A single methionine gives this site its character: a long, flexible, greasy side chain in a loop, just ahead of one of the target's edge-to-middle stretches of strand. The target is an ABM domain-containing protein, and the binder is a 90-residue minibinder built from helices. Structures and binding outcomes here are all computed estimates, and only experiments could confirm them.

Target sequence: MTYVSISALAFPRGIEAEIEKRFAERKKAVDAAPGFESFELLRPVEGEDRYLVVTRWDSQANYEKWDATRNPDAHTEDSKRGMSVEVSGFELVQHDE

Starting binder sequence: SLREAREILRDAERTARQALNTARKHPEAVQDADIIFDVTMDHFLEMLREEERRITDPRERREVRRIARRVRRIARRTLRRLRRAIRRLQ

This is the structural model for those sequences.
């Protein structure tokens, strides 16, 4: 079952263009991991203020080989003054065209 | 103000801890953390340059410069650790 990992990225206002440029130029180390399928970066428009990195994996097991631990308090991390990365995991239960 | 510069230092320290915590707990996000951290720290250093330009008291300006050097050291040390973690993924 496809597993989806979403990383919510918080960082100071005013650096968005440089962040996007750096992601476009990134070395794709995770892309070589077994079971990796895709990487997407989403810019917030409404409802969410954080950028989202969405990765898809062919299984949760292959994702977990890559991810040794999880952040137990991901949603409550302090994002007021610096950066934070909060990671959430999902199973893809429905995909419609 | 010197007060704002000290807050920026605390933000830089917190940011470094968060980046390293991300690298340990979420290896697939270590490159994300490296990018966000690098750009955020450059932003903090620019903010410190602006604070220094606003301060006229020579003692306070010297303290802001000391803070900037410390933020720069935090950035350099943390980036080395993140980049080492990224290399291990290759």
């Amino acid at each position: 079952m496809t597993y989806v990992s979403i990383s919510a990225l918080a960082f100071p206002r005013g650096i968005e263009a440089e962040i996007e440029k750096r992601f476009a130029e990134r070395k794709k180390a995770v892309d070589a991991a077994p079971g990796f399928e895709s990487f997407e970066l989403l810019r917030p428009v409404e409802g969410e203020d954080r950028y989202l990195v969405v990765t898809r994996w062919d299984s949760q097991a292959n994702y977990e080989k890559w991810d040794a631990t999880r952040n137990p308090d991901a949603h409550t991390e302090d994002s007021k003054r610096g950066m934070s990365v909060e990671v959430s995991g999902f199973e893809l239960v429905q995909h419609d065209e | 103000s010197l007060r704002e510069a000290r807050e920026i230092l605390r933000d830089a320290e917190r940011t470094a801890r968060q980046a390293l915590n991300t690298a340990r707990k979420h290896p697939e996000a270590v490159q994300d953390a490296d990018i966000i951290f690098d750009v955020t720290m450059d932003h903090f250093l620019e903010m410190l340059r602006e604070e220094e330009r606003r301060i006229t008291d020579p003692r306070e300006r010297r303290e802001v410069r000391r803070i900037a050097r410390r933020v720069r050291r935090i950035a350099r040390r943390t980036l080395r650790r993140l980049r080492r973690a990224i290399r291990r993924l290759q």

That methionine is the target's M83. In the starting model, the binder's T15 and A19 on helix 1 and I36 and F37 on helix 2 all rest against it. Around it lie greasy target residues (L9, I19, F23, V85) and positively charged ones (R22, R26, R81). Farther along, the binder's E28 hydrogen-bonds to the target's Y63.

Each variant below is compared with the baseline, meaning the best design so far. Edits are carried forward only when the variant scores above it.

## Trial 1: D32N

What happens when D32, on the binder's helix 2, trades its negative charge for the neutral amide of N?

Result: D32N is predicted to boost binding, and it joins the baseline. D32 already sat against the target's F23 and V53. N32 keeps both contacts and adds a hydrogen bond to the target's S7. A plausible reason is that a neutral polar group suits this mixed greasy and polar spot better than a full charge. Nearby, the binder's P27 shifts from W66 to T69, and E28 gains contact with D67.

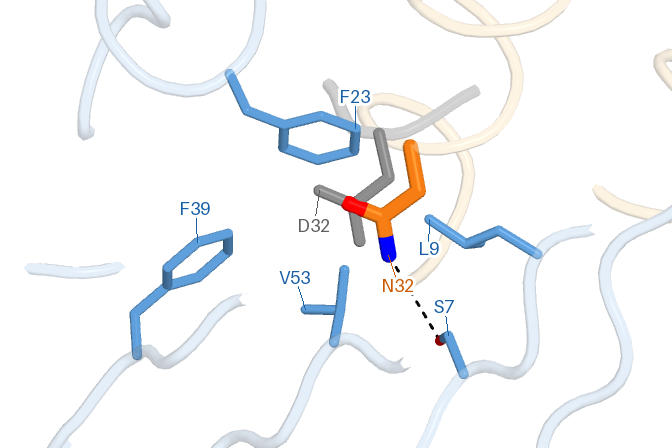
D32N, with the old side chain in gray, the new one in orange and the target's S7, L9, F23, F39 and V53 in blue. Here and below, any dashes link polar atoms that lie close in one sampled model; the description keeps to bonds found in a majority of the models.

## Trial 2: V39M

V39 is a compact, branched residue on helix 2. How does the longer, unbranched M fare in its place?

Result: Predicted affinity falls sharply with V39M, so V39 stays. In the baseline, V39 nestles among the target's I15, E18, I19 and R22. For M39 the model doesn't settle on a dependable arrangement, so there are no new contacts to read. The longer side chain may simply not fit where V did, but that remains a guess.

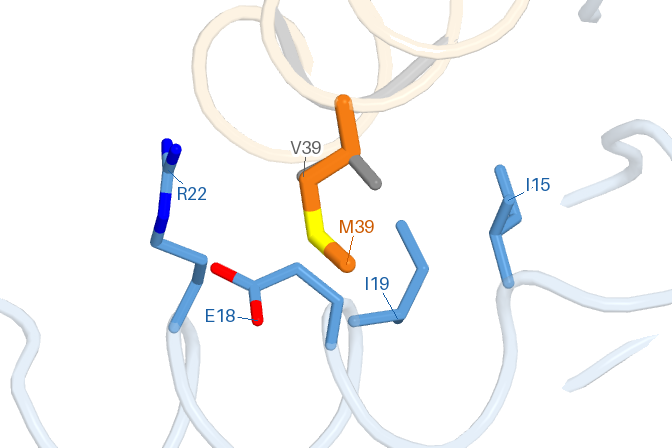
V39M laid onto the earlier design's pose, near the target's I15, E18, I19 and R22.

## Trial 3: T22L and R24S

Two edits on helix 1 come together: T22L swaps a small hydroxyl-bearing residue for a larger greasy one, and R24S removes a long positive side chain. What does the pair do?

Result: The variant scores below the baseline, and neither edit is kept. L22 still touches the target's V85, as T22 did. R24 had only slight contact with R70 and N71, and S24 has none that lasts. E28 gains a hydrogen bond to S5, but Q31 loses R26 and N32 loses V53. Those losses on helix 2 may account for the drop, though the variant can't say which edit causes them.

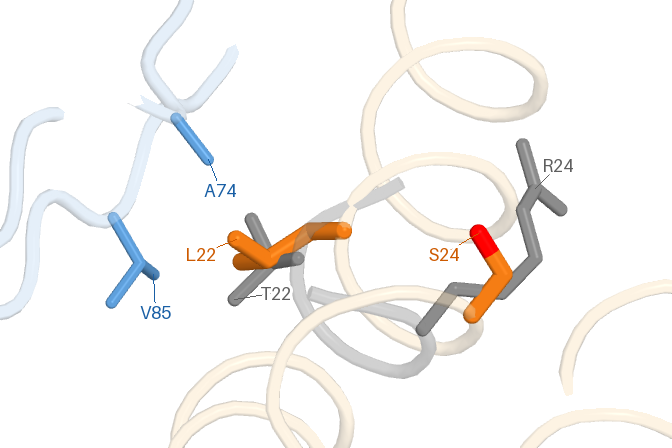
T22L and R24S, with the target's A74 and V85.

## Trial 4: D11N and Q18S

Here D11N removes a negative charge from helix 1, while Q18S shortens a polar side chain one stretch further along. Where does the variant land?

Result: Predicted binding is essentially unchanged, and the baseline keeps D11 and Q18. D11 touches the target's R81 and forms a salt bridge with it; N11 keeps the touch but loses the salt bridge. Q18 only grazes E77, M83 and S84, whereas the side chain of S18 hydrogen-bonds to the backbone of M83. Perhaps the new bond offsets the lost charge pairing, but the two effects aren't separated.

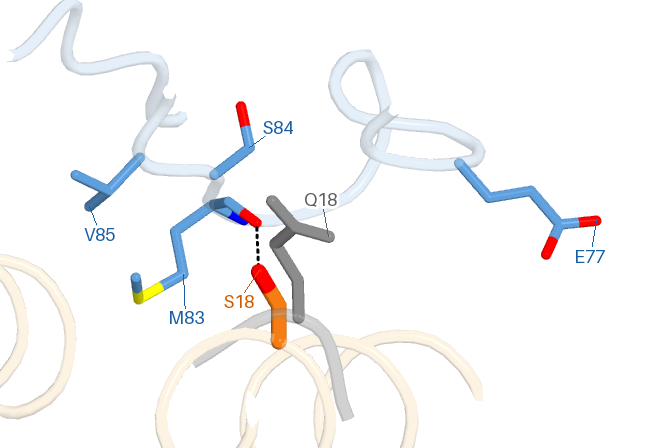
Q18S, one of this variant's two edits, with the target's E77, M83, S84 and V85.

## Trial 5: T15S

T15 and S both carry a hydroxyl, but S lacks T's extra methyl group. Does that small trim on helix 1 matter?

Result: T15S brings a predicted gain and is carried forward. T15 only rested against the target's M83. S15 still does, and its side chain also hydrogen-bonds to M83's backbone. Two other binder residues gain contacts: T22 hydrogen-bonds to the backbone of V85, and T40 reaches M83. The smaller side chain may let the helix sit more favorably here.

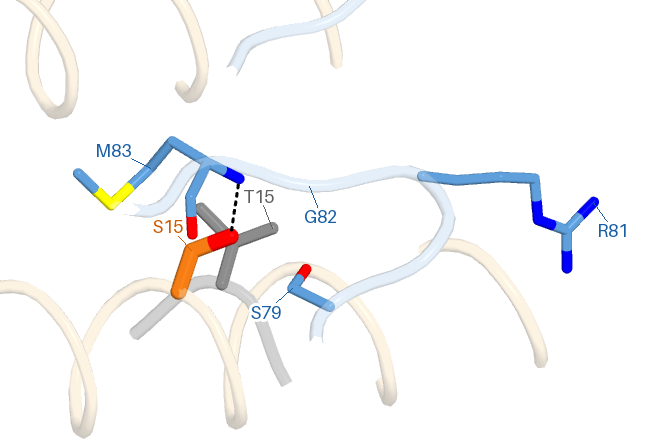
T15S, with the target's S79, R81, G82 and M83.

## Trial 6: Q90S

Q90 is the binder's last residue, in a loop. What follows from shortening it to S?

Result: Q90S scores level with the baseline, which keeps Q90. Q90 touches the target's A29, and S90 has no lasting contact with the target. Elsewhere, the binder's R14 picks up a salt bridge with E77. The chain end probably contributes little to the modelled binding.

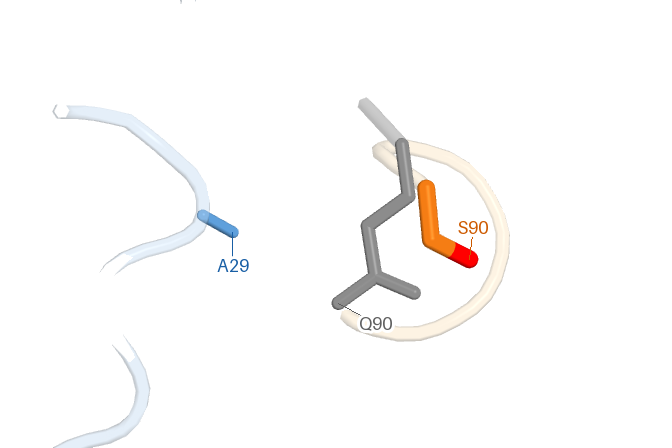
Q90S, with the target's A29.

## Trial 7: I36Y

I36 sits on helix 2, facing the target. Can this position take the large, aromatic, hydroxyl-bearing Y?

Result: I36Y is predicted to diminish binding by a wide margin, and I36 remains. I36 touches L9, F11, I19, F23 and M83, a thoroughly greasy set of target residues. With Y36, the model offers no arrangement worth trusting. Y is much bulkier than I, so crowding is the likeliest explanation, though no contacts are available to confirm it.

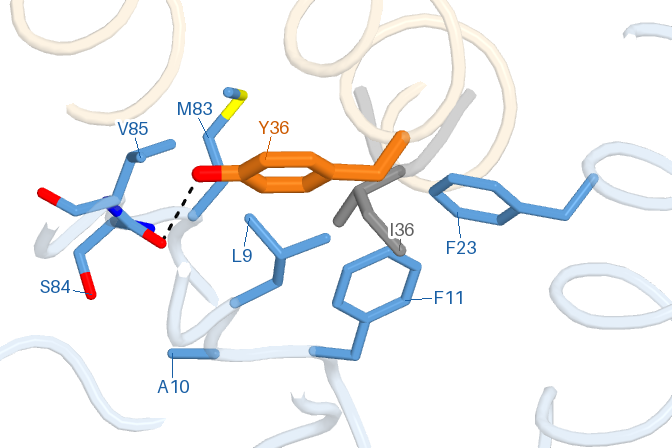
I36Y, with the target's L9, A10, F11, F23, M83, S84 and V85.

## Trial 8: N21M

N21, on helix 1, has no lasting contact with the target. Would a longer, greasier M find something to hold?

Result: Predicted affinity holds steady, and N21 stays in the baseline. M21 does reach the target's H75, where N21 reached nothing consistently. One added contact isn't enough to move the prediction, perhaps because it lies at the edge of the interface.

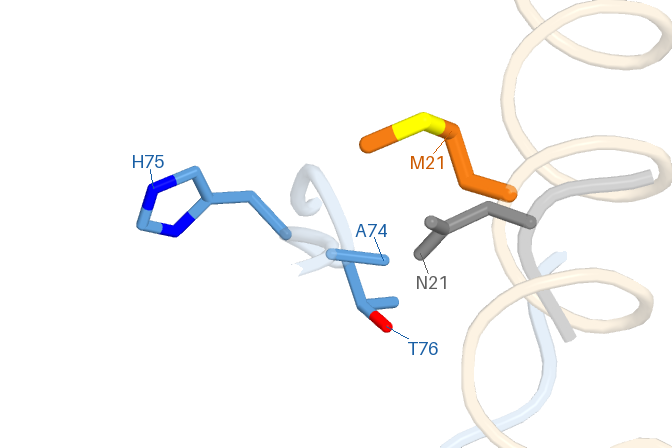
N21M, with the target's A74, H75 and T76.

## Trial 9: I36V and M47L

I36V trims one carbon from a greasy side chain on helix 2, and M47L exchanges one greasy residue for another further along the same helix. What does the pair do?

Result: The variant scores above the baseline, and both edits are carried forward. V36 keeps all of I36's contacts (L9, F11, I19, F23 and M83) and adds V85. Position 47 has no lasting contact with the target before or after, so the interface change is at position 36, although M47L's share was never tested alone. F44 loses its contact with G82. A slightly smaller side chain may fit this greasy pocket better.

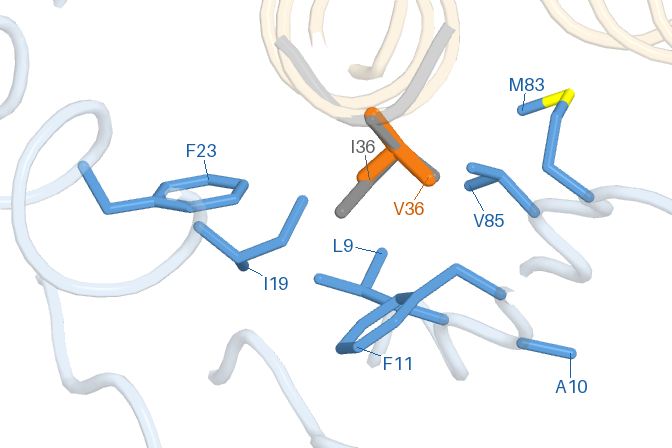
I36V, one of this variant's two edits, with the target's L9, A10, F11, I19, F23, M83 and V85.

## Trial 10: R83E

The binder's R83, on helix 3, lies close to the target's R22, positive beside positive. What does reversing its charge do?

Result: R83E leaves predicted binding about where it was, and R83 stays. The like-charge pairing disappears, but E83 forms no lasting contact with the target, so no salt bridge takes its place. The original clash of charges was probably mild at this distance.

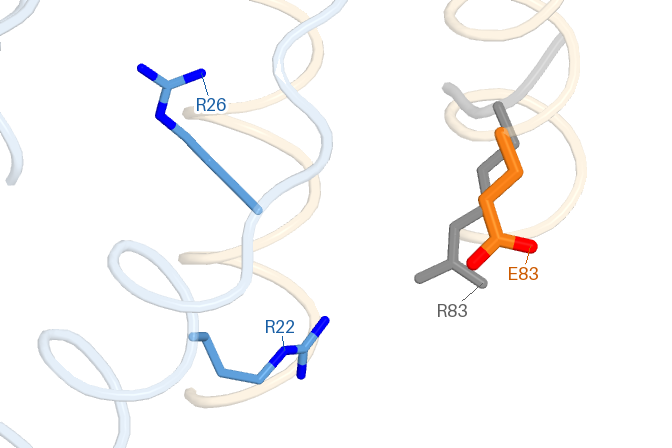
R83E, with the target's R22 and R26.

## Trial 11: F37Y

F and Y share an aromatic ring, and Y adds a hydroxyl. Does that addition register at position 37 on helix 2?

Result: No real change is predicted, and the baseline keeps F37. Both side chains rest against the target's M83, and Y37 gains no hydrogen bond to the target. The shared ring probably does most of the work here.

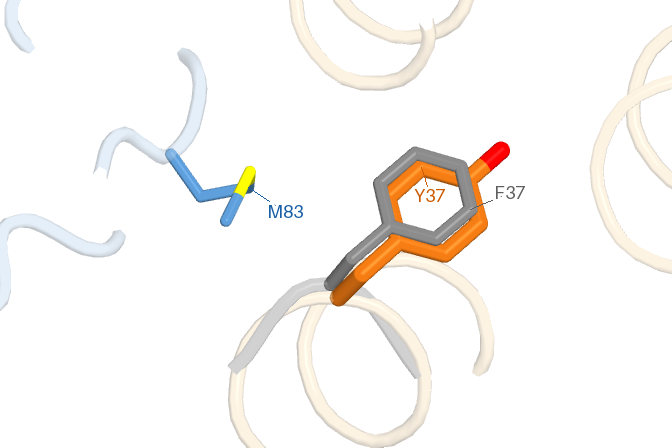
F37Y, with the target's M83.

## Trial 12: S15V and Q31K

S15V replaces a small hydroxyl-bearing residue on helix 1 with a greasy one, while Q31K puts a positive charge at the start of helix 2. How does the pair fare?

Result: Predicted affinity drops steeply, and neither edit is kept. S15's side chain hydrogen-bonds to M83's backbone; V15 touches M83 and G82 but can't make that bond. Q31 rests on the target's R26, while K31 hardly meets it. Q18 moves its hydrogen bond from V85's backbone to M83's, and T22 loses its own bond to V85's backbone. Lost hydrogen bonding is a reasonable explanation, but the edits aren't separated.

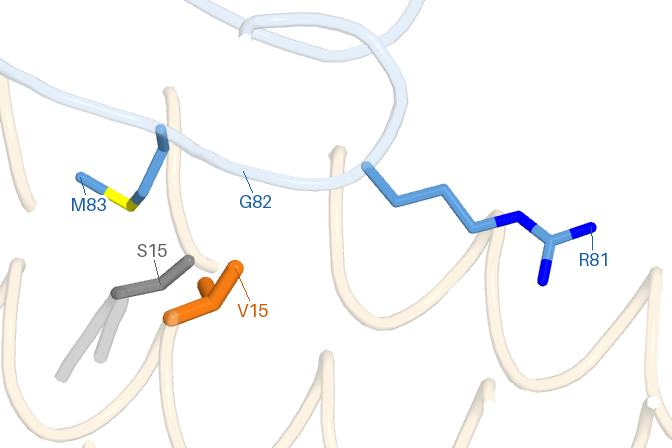
S15V, one of this variant's two edits, with the target's R81, G82 and M83.

## Trial 13: N21S

Position 21 again, this time with the smaller S. Does shortening N21 alter the picture?

Result: N21S matches the baseline in predicted binding, and N21 stays. N21 just grazes the target's D73, and S21 has no lasting contact. F44 regains G82, while K25 loses N71. Position 21 seems to carry little of the interface, in keeping with the earlier M variant.

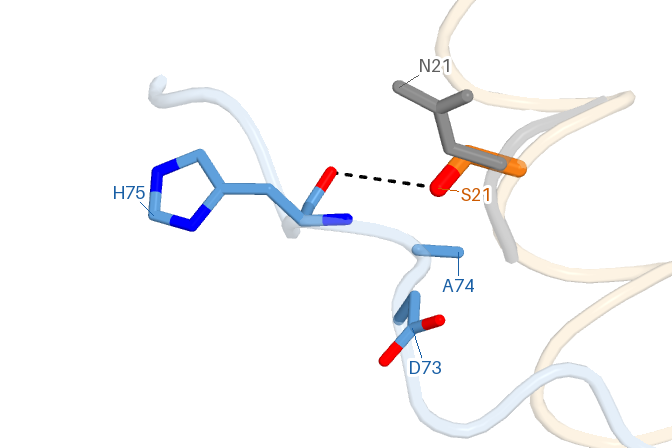
N21S, with the target's D73, A74 and H75.

## Trial 14: F37D and V39T

Both edits fall on helix 2: F37D replaces an aromatic ring with a negative charge, and V39T replaces a greasy branched residue with a similarly shaped one bearing a hydroxyl. What is the combined effect?

Result: The variant brings a predicted loss, and F37 and V39 remain. T39 keeps V39's contacts with I15, E18, I19 and R22, and adds a hydrogen bond to R22. D37, by contrast, has only a faint hold on M83. D42 gains a salt bridge with R22, but S15 loses its contact with M83, Q18 its bond to V85's backbone and K25 its contact with N71. A charged residue is a poor match for greasy M83, which may explain the loss, but F37D wasn't tested alone.

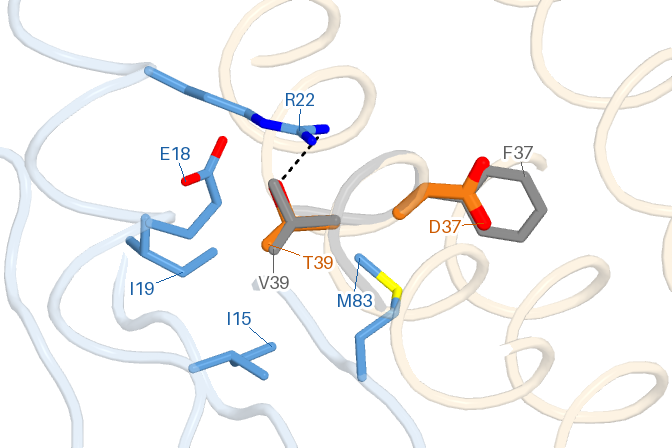
F37D and V39T, with the target's I15, E18, I19, R22 and M83.

## Trial 15: E7Q

E7 sits near the start of helix 1. What if its negative charge gives way to the neutral amide of Q?

Result: E7Q makes no meaningful difference to predicted binding, and E7 stays. E7 has no lasting contact in the baseline, and Q7 only brushes the target's R81. With so little contact either way, the position is probably peripheral.

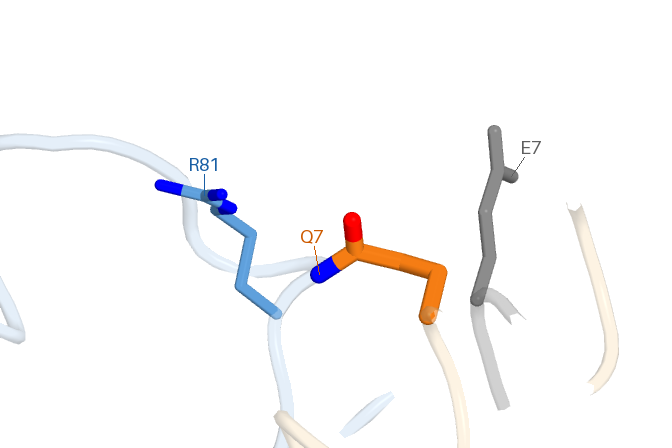
E7Q, with the target's R81.

## Trial 16: A19W and K25R

A19W puts the largest natural side chain where one of the smallest was, and K25R swaps one positive residue for another. Both are on helix 1. What comes of it?

Result: The variant falls far below the baseline in predicted binding, and both edits are dropped. A19 touches M83; W19 touches S84 and V85 instead. K25 rests on N71, while R25 spreads into slight contacts with several residues around it. P27 gains T69, but D11 loses R81, Q18 its bond to V85's backbone and Q31 its contact with R26. The bulk of W may push the helix out of place, though K25R's part is unknown.

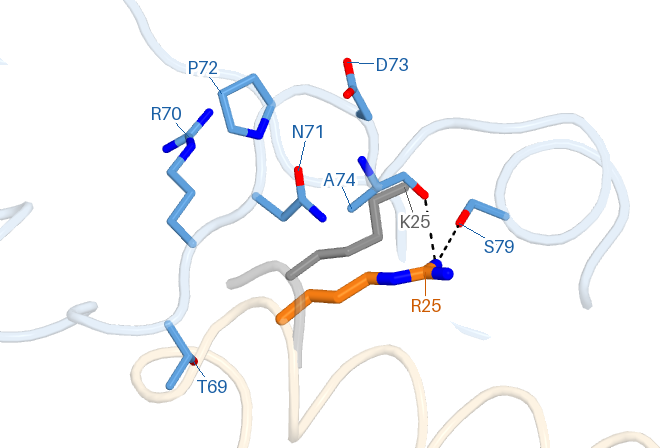
K25R, one of this variant's two edits, with the target's T69, R70, N71, P72, D73, A74 and S79.

## Trial 17: T40I

T40I, on helix 2, exchanges a hydroxyl for more greasy surface. Does the interface welcome it?

Result: T40I is predicted to diminish binding severely, and T40 stays. I40 keeps T40's contacts with P12 and M83 and adds G82. Other residues lose ground: Q18 its bond to V85's backbone, K25 its contact with N71, and V36 its contact with F23. The larger side chain may disturb its surroundings, but these contacts don't fully explain so big a drop.

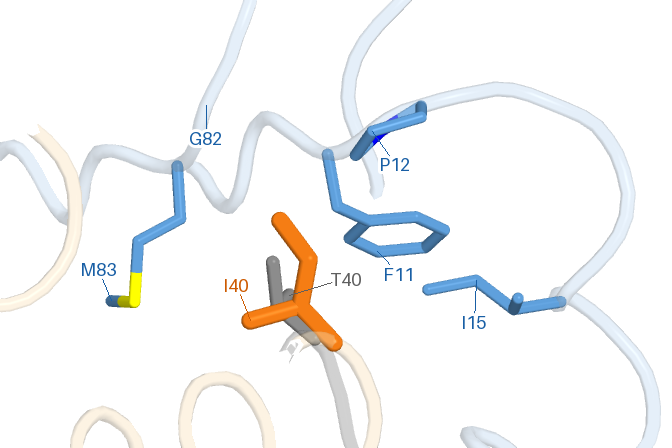
T40I, with the target's F11, P12, I15, G82 and M83.

## Trial 18: I35Y

I35, on helix 2, lies beside the pocket residue V36. What does an aromatic Y do here?

Result: Predicted affinity falls with I35Y, and I35 is retained. Locally, Y35 looks productive: it keeps R22 and F23, adds R26 and hydrogen-bonds to K27's backbone. But Q31 loses R26 and V36 loses V85. The larger ring may gain its contacts at its neighbors' expense.

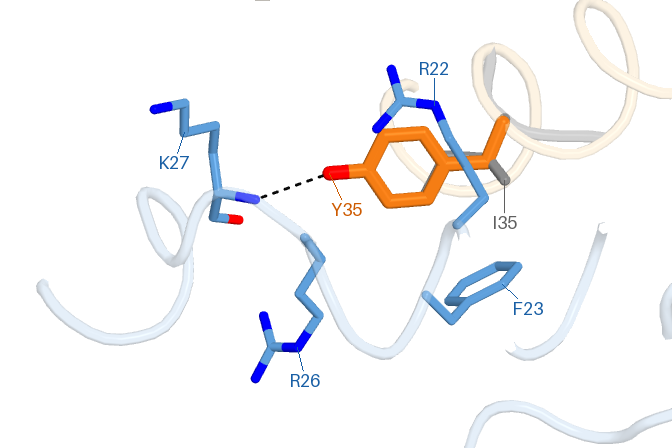
I35Y, with the target's R22, F23, R26 and K27.

## Trial 19: R14K and F44P

R14K is a like-for-like charge swap on helix 1. F44P puts a proline within helix 2. How does the pair score?

Result: A large predicted loss follows, and neither edit is kept. R14 only grazes D78, and K14 has no lasting contact. F44 touches P12, and P44 touches nothing consistently. H43 also loses P12 and I15, and V36 loses F23. Proline tends to disrupt helices, which would fit these losses along helix 2, though the edits weren't tested apart.

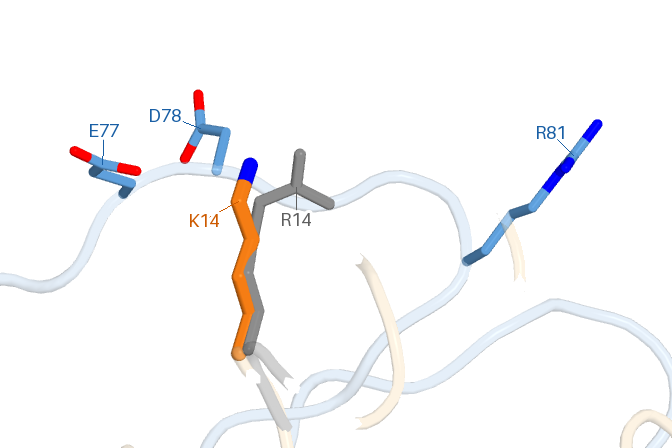
R14K, one of this variant's two edits, with the target's E77, D78 and R81.

## The best design

The overall best is the baseline set in trial 9. It carries D32N, T15S, I36V and M47L, and its predicted binding is far above that of the starting design.

Final binder sequence: SLREAREILRDAERSARQALNTARKHPEAVQNADIVFDVTMDHFLELLREEERRITDPRERREVRRIARRVRRIARRTLRRLRRAIRRLQ

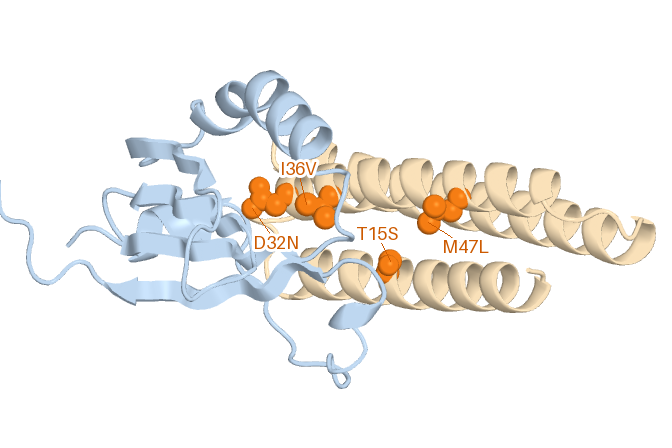
The whole final complex, with the target in pale blue, the binder in pale orange and the side chains that differ from the start as orange spheres.

## What this target wants from a binder

The predictions favor a close fit of two helices around M83. On helix 1, position 15 does best with a small hydroxyl-bearing residue: S beats T, and V fares badly, though alongside Q31K. Position 19 holds a small A against M83, and the variant with W there does poorly, with K25R as a possible contributor. T22 and Q18 add side-chain hydrogen bonds to V85's backbone.

On helix 2, position 36 wants a compact, branched, greasy residue. V appears to suit it slightly better than I, with M47L's share unresolved, while Y is strongly disfavored. V39 and T40 also look best left compact, since M at 39 and I at 40 both cost a great deal. I35 outdoes Y. Position 37 accepts either aromatic ring, and a charge there looks unwise. N32 suits the spot shared by S7, F23 and V53, and D38 offers R22 a salt bridge that no variant tested.

Positions 7, 21, 83 and 90 tolerate change, so they offer freedom but little predicted gain. The things to avoid are extra bulk in the tight central positions, and probably proline within helix 2. A new contact is no guarantee either: I35Y and T40I each add some and still score lower.